# Designing a nanobody against a bacterial DUF3368 domain-containing protein

Target sequence: MIVVSDTSPICYLLLIGEIELLPQLYGQVLIPRIVQQELSNARSPVSVQNWSNCLPEWLVVQTLEIPSNNEI

Starting nanobody, numbered sequentially along the chain: EVQLVESGGGLVQAGGSLRLSCAASGRIDENTVTGWFRQAPGKERTFVARINYNGDDTYYADSVKGRFTISRDNAKNTVYLQMNSLKPEDTAIYYCAALTNDEYHGLLPYWGQGTQVTVSS

The two are predicted to dock like this:
């Protein structure tokens, strides 16, 4: 399990077709709500926006900040 | 830049054992997770096992749990896959992959070239 505090890892892995490495190597991935909002922002690439409309089960949106040793 | 090199593959009879190595060159940090994947002929690549940097968080695909053990030696910058009780269905090219920190993308994936494992009946 890992907390991803920025959109960059998700956006980049999506664009290169390697997003599935996240659940395979980390299991669940936690993102703050602000990161979820940034992924769906109109300024994000359209492919990222479309992907963000139906988040996979392994990507969990947290409404509270969770302290984690695995934060990126 | 990180390079991953697999070794230890070969031909083995069913019930036998092999140990694969994944040697990393370049910078590996404490957020790096390394995994083994395999691809049988004509099939998609599938997950086998993963290990975190400290070596205390491991996870296995159901098909290998109890037979395969992942471990690491950080002094050698190497991750191992001990494969016991091998079955013909374990025949595949085995790849190691890692996700590690990158200043620009947060995480970058790296893949090895693969090592062939063939299990004869």
């Amino acid at each position: 399990m890992i907390v991803v505090s920025d959109t960059s890892p998700i956006c980049y892995l999506l664009l290169i077709g390697e997003i599935e490495l996240l659940p395979q190597l980390y299991g669940q991935v936690l993102i703050p709500r602000i990161v979820q909002q940034e992924l769906s922002n109109a300024r994000s690439p359209v492919s990222v926006q479309n992907w963000s409309n139906c988040l996979p089960e392994w990507l969990v949106v947290q409404t509270l900040e969770i302290p984690s040793n695995n934060e990126i | 830049e990180v390079q991953l090199v697999e070794s230890g593959g070969g031909l083995v009879q069913a019930g036998g054992s092999l140990r694969l190595s994944c040697a990393a060159s370049g910078r590996i940090d404490e957020n790096t997770v390394t995994g083994w994947f395999r691809q049988a002929p004509g099939k998609e690549r599938t997950f086998v096992a993963r290990i975190n940097y400290n070596g205390d968080d491991t996870y296995y695909a159901d098909s290998v749990k109890g037979r395969f053990t992942i471990s690491r030696d950080n002094a050698k910058n190497t991750v191992y896959l001990q494969m016991n009780s091998l079955k013909p269905e374990d025949t595949a090219i085995y790849y190691c992959a890692a996700l590690t920190n990158d200043e620009y993308h947060g995480l970058l994936p790296y893949w090895g070239q693969g090592t062939q494992v063939t299990v004869s009946s």

All structures and binding effects described here are computed, and none has been measured.

## R50M

The starting design is the first template. Its CDR2 residue R50 touches target L25 and hydrogen-bonds to that residue's backbone. The short version for R50M: much worse predicted binding. No reliable pose emerges, plausibly because methionine cannot supply the hydrogen bond.

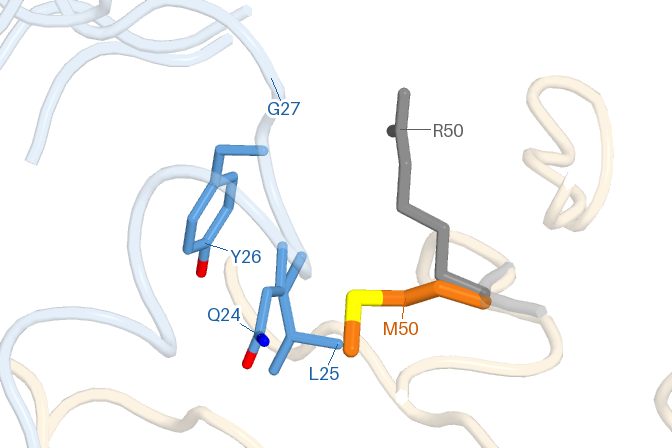
R50M overlaid on the template's pose, with the old side chain gray, the new one orange and target Q24, L25, Y26 and G27 blue. The close-ups each come from a single predicted structure, whose polar contacts are dashed; the description keeps to bonds found in a majority of the models.

## V33F

Binder V33, in CDR1, rests against target L25 and Y26. With V33F in place, the binder is predicted to hold the target about as before. Phenylalanine meets the same residues, and binder L99 picks up target L13, but the extra bulk brings no clear benefit. The template stays.

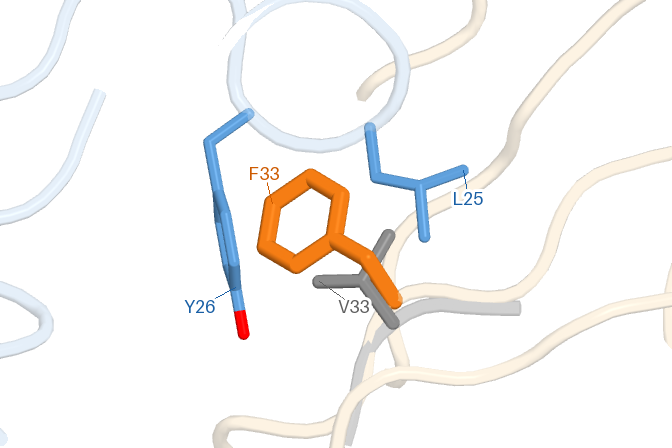
V33F beside target L25 and Y26.

## L99I

Binder L99, in CDR3, sits among target L21, L22, L25 and Y26. Against the template, L99I loses on predicted binding. Isoleucine keeps these neighbors and even adds a backbone hydrogen bond to Y26, so the contacts do not explain the loss. Branching nearer the backbone may fit less well.

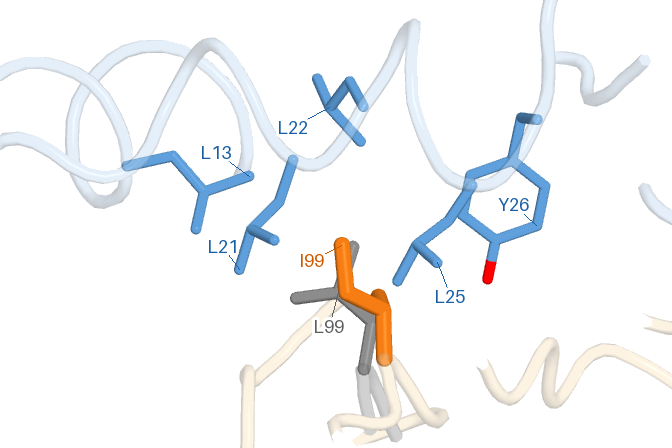
L99I with target L13, L21, L22, L25 and Y26.

## G106R

Binder G106, in CDR3, only grazes target P9 and I72. I'd call G106R a predicted loser for binding. Arginine finds no stable partner. Although some neighbors gain contacts, binder H105 leaves target Y12, binder P109 leaves target I16, and binder W111 loses its hydrogen bond to target E18. The loop may need glycine's small size or flexibility.

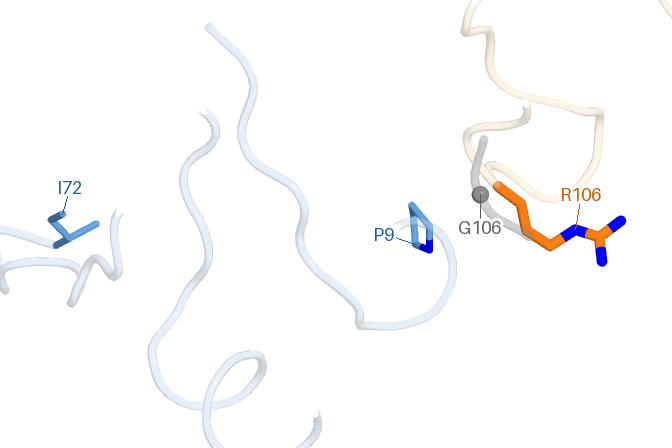
G106R near target P9 and I72.

## R50D

This mutant returns to binder R50, the partner of target L25's backbone. R50D, compared with the template, is predicted to reduce affinity sharply. The complex cannot be modelled with confidence. Aspartate is short and negative, probably a poor substitute for a long donor reaching toward a backbone carbonyl.

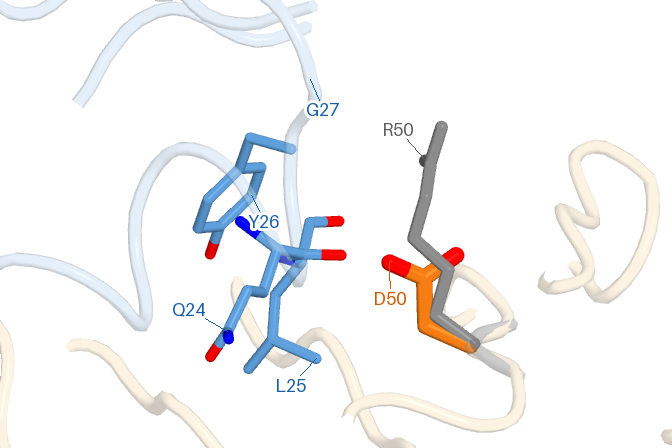
R50D overlaid on the template's pose, with target Q24 through G27.

## H105Y

Binder H105, in CDR3, lies against target Y12. The H105Y mutant is expected to gain affinity, and it becomes the template. Tyrosine keeps the same partner, and its larger, less polar ring may cover Y12 better.

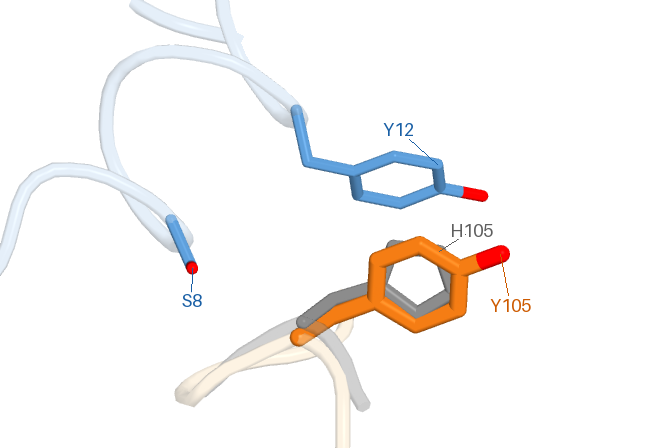
H105Y beside target S8 and Y12.

## P109Y

Binder P109, in CDR3, contacts target L13 and I16. The short version for P109Y: it is predicted to bind far less well. The mutant has no dependable pose. Tyrosine may be too bulky for this spot, and the loop also loses proline's rigidity.

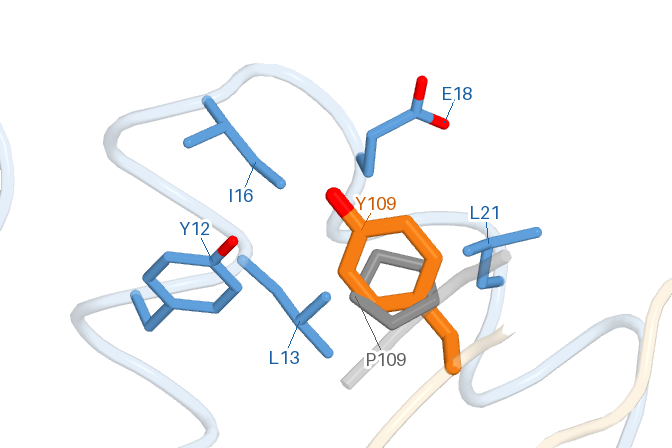
P109Y with target Y12, L13, I16, E18 and L21.

## R50D on the H105Y template

Binder R50 now hydrogen-bonds to the backbones of both target Q24 and L25. Once it carries R50D, the binder is predicted to hold the target much more loosely. Again no trustworthy pose appears, so Y105 does not seem to compensate for losing the arginine.

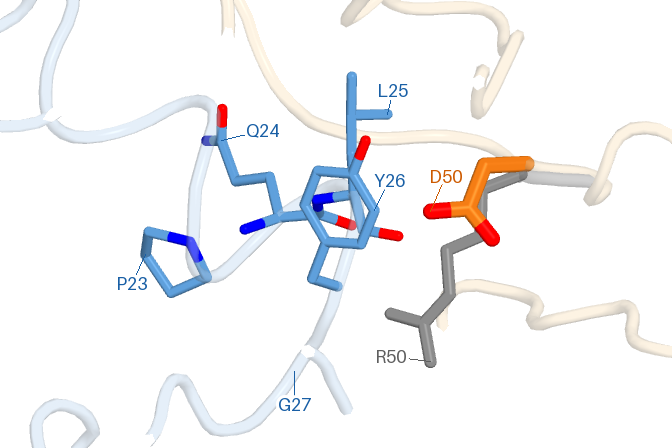
R50D overlaid on the template's pose, with target P23 through G27.

## Y105I

Binder Y105 leans on target Y12. Against the template, Y105I is expected to tie on binding. Isoleucine maintains that contact, and binder P109 also reaches Y12. This suggests that nonpolar surface matters more here than an aromatic ring. The template keeps Y105.

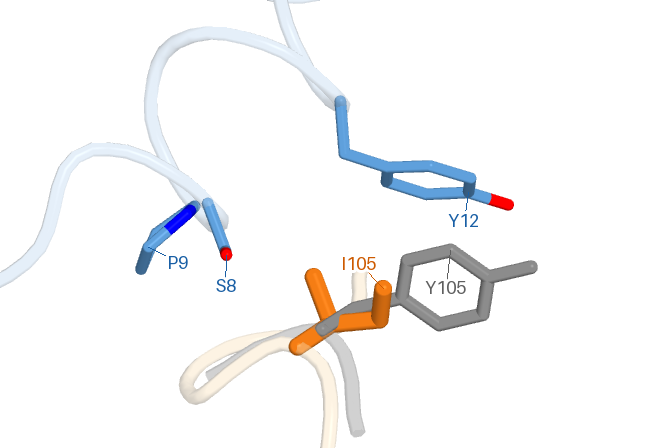
Y105I near target S8, P9 and Y12.

## Y105R

Another replacement changes binder Y105, the neighbor of target Y12. I'd call Y105R a loser for predicted binding. Arginine merely brushes target S8 and Y12, and the hydrogen bond from binder W111 to target E18 disappears. A flexible, charged side chain probably covers Y12 less well than tyrosine or isoleucine.

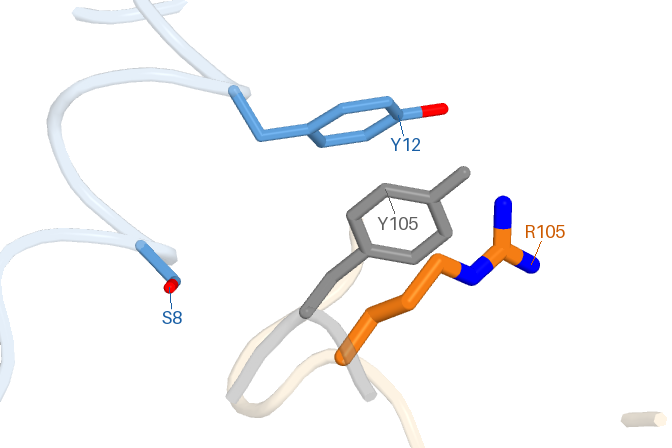
Y105R beside target S8 and Y12.

## L107I

Binder L107, in CDR3, touches target P9. L107I, compared with the template, is predicted to preserve affinity. Isoleucine reaches target Y26 and I72 as well as P9, while binder N31 loses its backbone hydrogen bond to Y26. These changes may offset each other, and the template keeps L107.

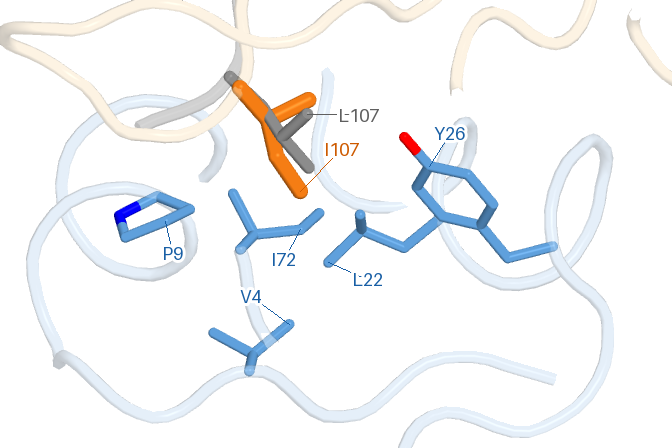
L107I with target V4, P9, L22, Y26 and I72.

## L99A

In this template, binder L99 contacts target L13, L21, L22, L25 and Y26. The L99A mutant is expected to lose a great deal of affinity. Alanine retains only Y26. Nearby contacts rearrange, with binder P109 shifting from target I16 to L21 and binder W111 losing its hydrogen bond to target E18. The small side chain probably leaves the hydrophobic patch unfilled.

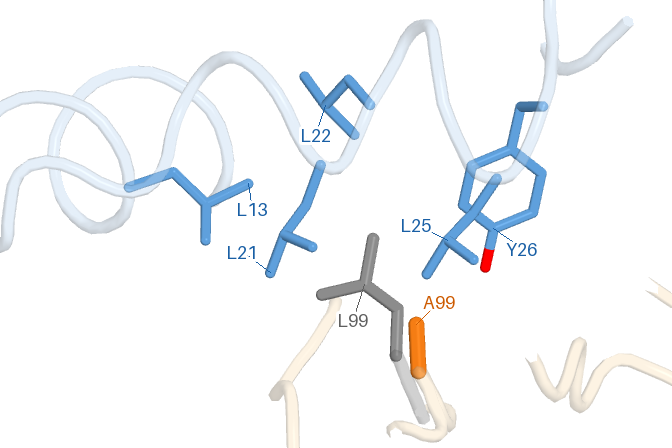
L99A among target L13, L21, L22, L25 and Y26.

## L108W

Binder L108, in CDR3, also rests on target Y12. The short version for L108W: much poorer computed binding. The mutant cannot be placed on the target with confidence. Tryptophan is hydrophobic too, so its size and shape are the likelier problem.

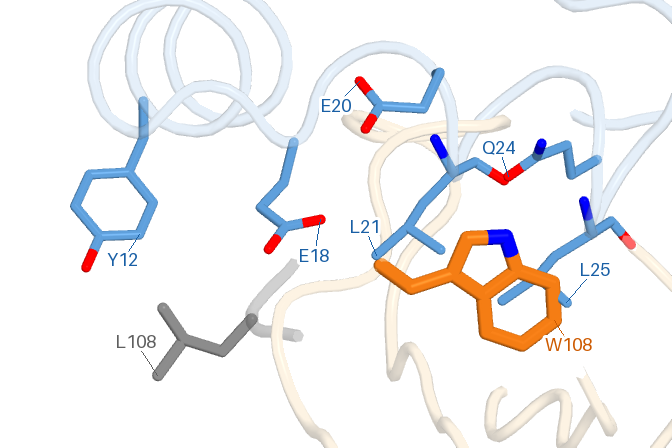
L108W overlaid on the template's pose, with target residues including Y12, E18, L21 and L25.

## L107K

This mutant revisits binder L107 and its contact with target P9. With L107K in place, the binder is predicted to grip the target far more loosely, and no convincing pose results. Since isoleucine is tolerated, the likely cost is putting a charge into nonpolar surroundings.

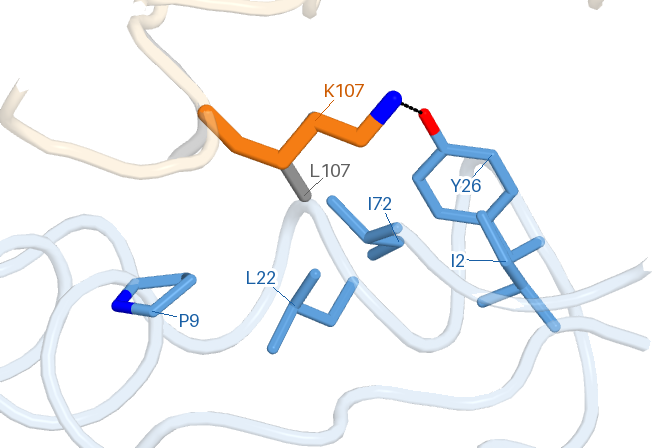
L107K with target I2, P9, L22, Y26 and I72.

## N31R

Binder N31, in CDR1, makes a backbone hydrogen bond to target Y26. Against the template, N31R comes out level on modelled binding. Arginine makes only glancing contact with Y26, which suggests that the original bond is dispensable. The template keeps N31.

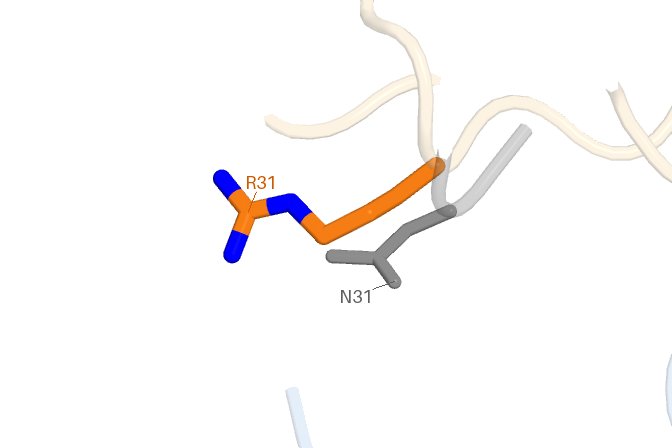
N31R, with no target residue close enough to be drawn.

## T100V

Binder T100, in CDR3, has no lasting contact with the target. I'd call T100V a predicted winner for binding, and it joins H105Y in the template. Valine makes no steady contact either, but binder V33 gains a backbone hydrogen bond to target Y26. The benefit is probably indirect: exchanging a hydroxyl for a methyl may settle the loops around neighboring L99.

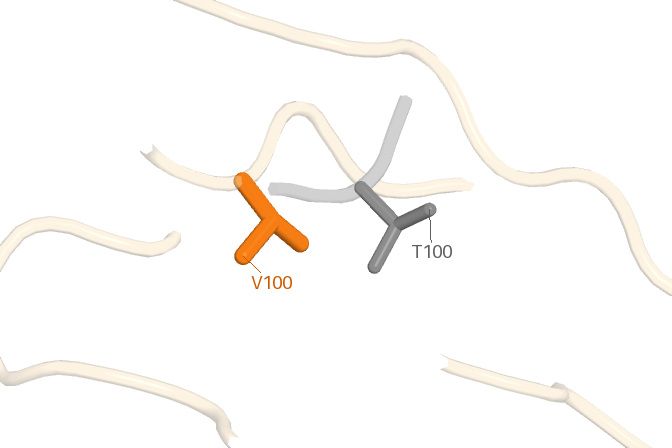
T100V, with no target residue near enough to be shown.

## L99Q

Binder L99 still sits among target L13, L21, L22, L25 and Y26. L99Q, compared with the template, is predicted to reduce affinity severely. No credible pose is found. Glutamine is close to leucine in size, so its polar amide is probably ill suited to this oily patch.

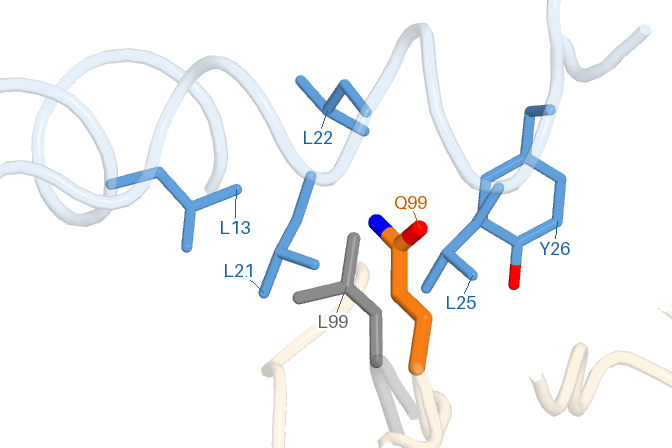
L99Q overlaid on the template's pose, with target L13, L21, L22, L25 and Y26.

## V33F on the H105Y+T100V template

Binder V33 now touches target L25 and Y26 and makes a backbone hydrogen bond to Y26. This time the V33F mutant is expected to lose affinity. Phenylalanine keeps those contacts, but binder R50 loses its hydrogen bond to the backbone of target Q24. The starting design lacked that bond, which may explain why the same replacement was neutral there.

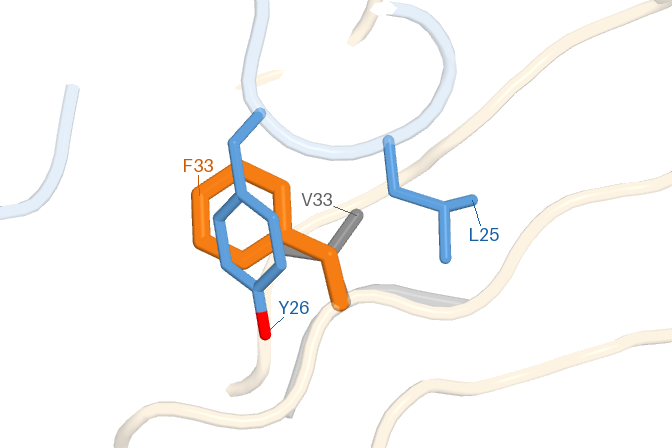
V33F beside target L25 and Y26.

## The final design

The best design is H105Y+T100V, which is predicted to bind far better than the starting nanobody. Confidence in its modelled interface is moderate.

Final sequence: EVQLVESGGGLVQAGGSLRLSCAASGRIDENTVTGWFRQAPGKERTFVARINYNGDDTYYADSVKGRFTISRDNAKNTVYLQMNSLKPEDTAIYYCAALVNDEYYGLLPYWGQGTQVTVSS

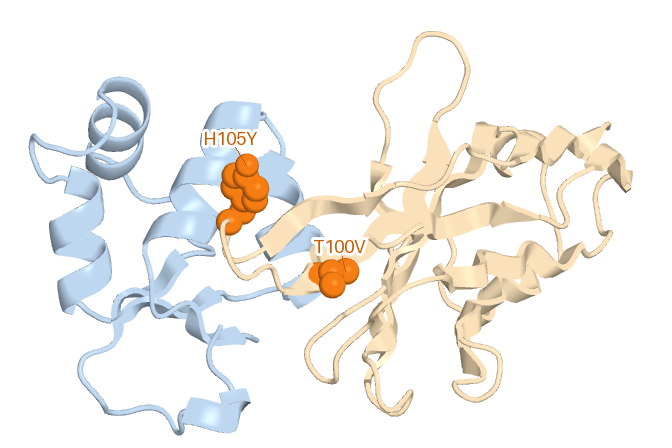
The whole final complex, with the target pale blue, the binder pale orange and the side chains of Y105 and V100 as orange spheres.

## What this target wants from a binder

The predictions favor closely fitting nonpolar side chains against the target's helices. Binder position 99 wants leucine against target L13, L21, L22, L25 and Y26, as smaller, polar and differently branched alternatives all fare worse. Target Y12 is best served by tyrosine or isoleucine at binder 105, together with leucine at 108. Binder 107 accepts leucine or isoleucine against target P9, and proline suits 109, beside target L13 and I16.

Among polar contacts, the predictions favor keeping binder R50, which reaches the backbone of target Q24 and L25. The hydrogen bond from binder W111 to target E18 vanishes in several mutants predicted to bind less well, though W111 itself is never replaced. Binder F37 and F47 also contact the target and are likewise untested. Valine is favored at binder 33 and, indirectly, at 100, while 31 tolerates arginine.

The replacements to avoid, by these predictions, are positive charges at binder 105, 106 and 107, large aromatics at 33, 108 and 109, and any that give up L99 or R50.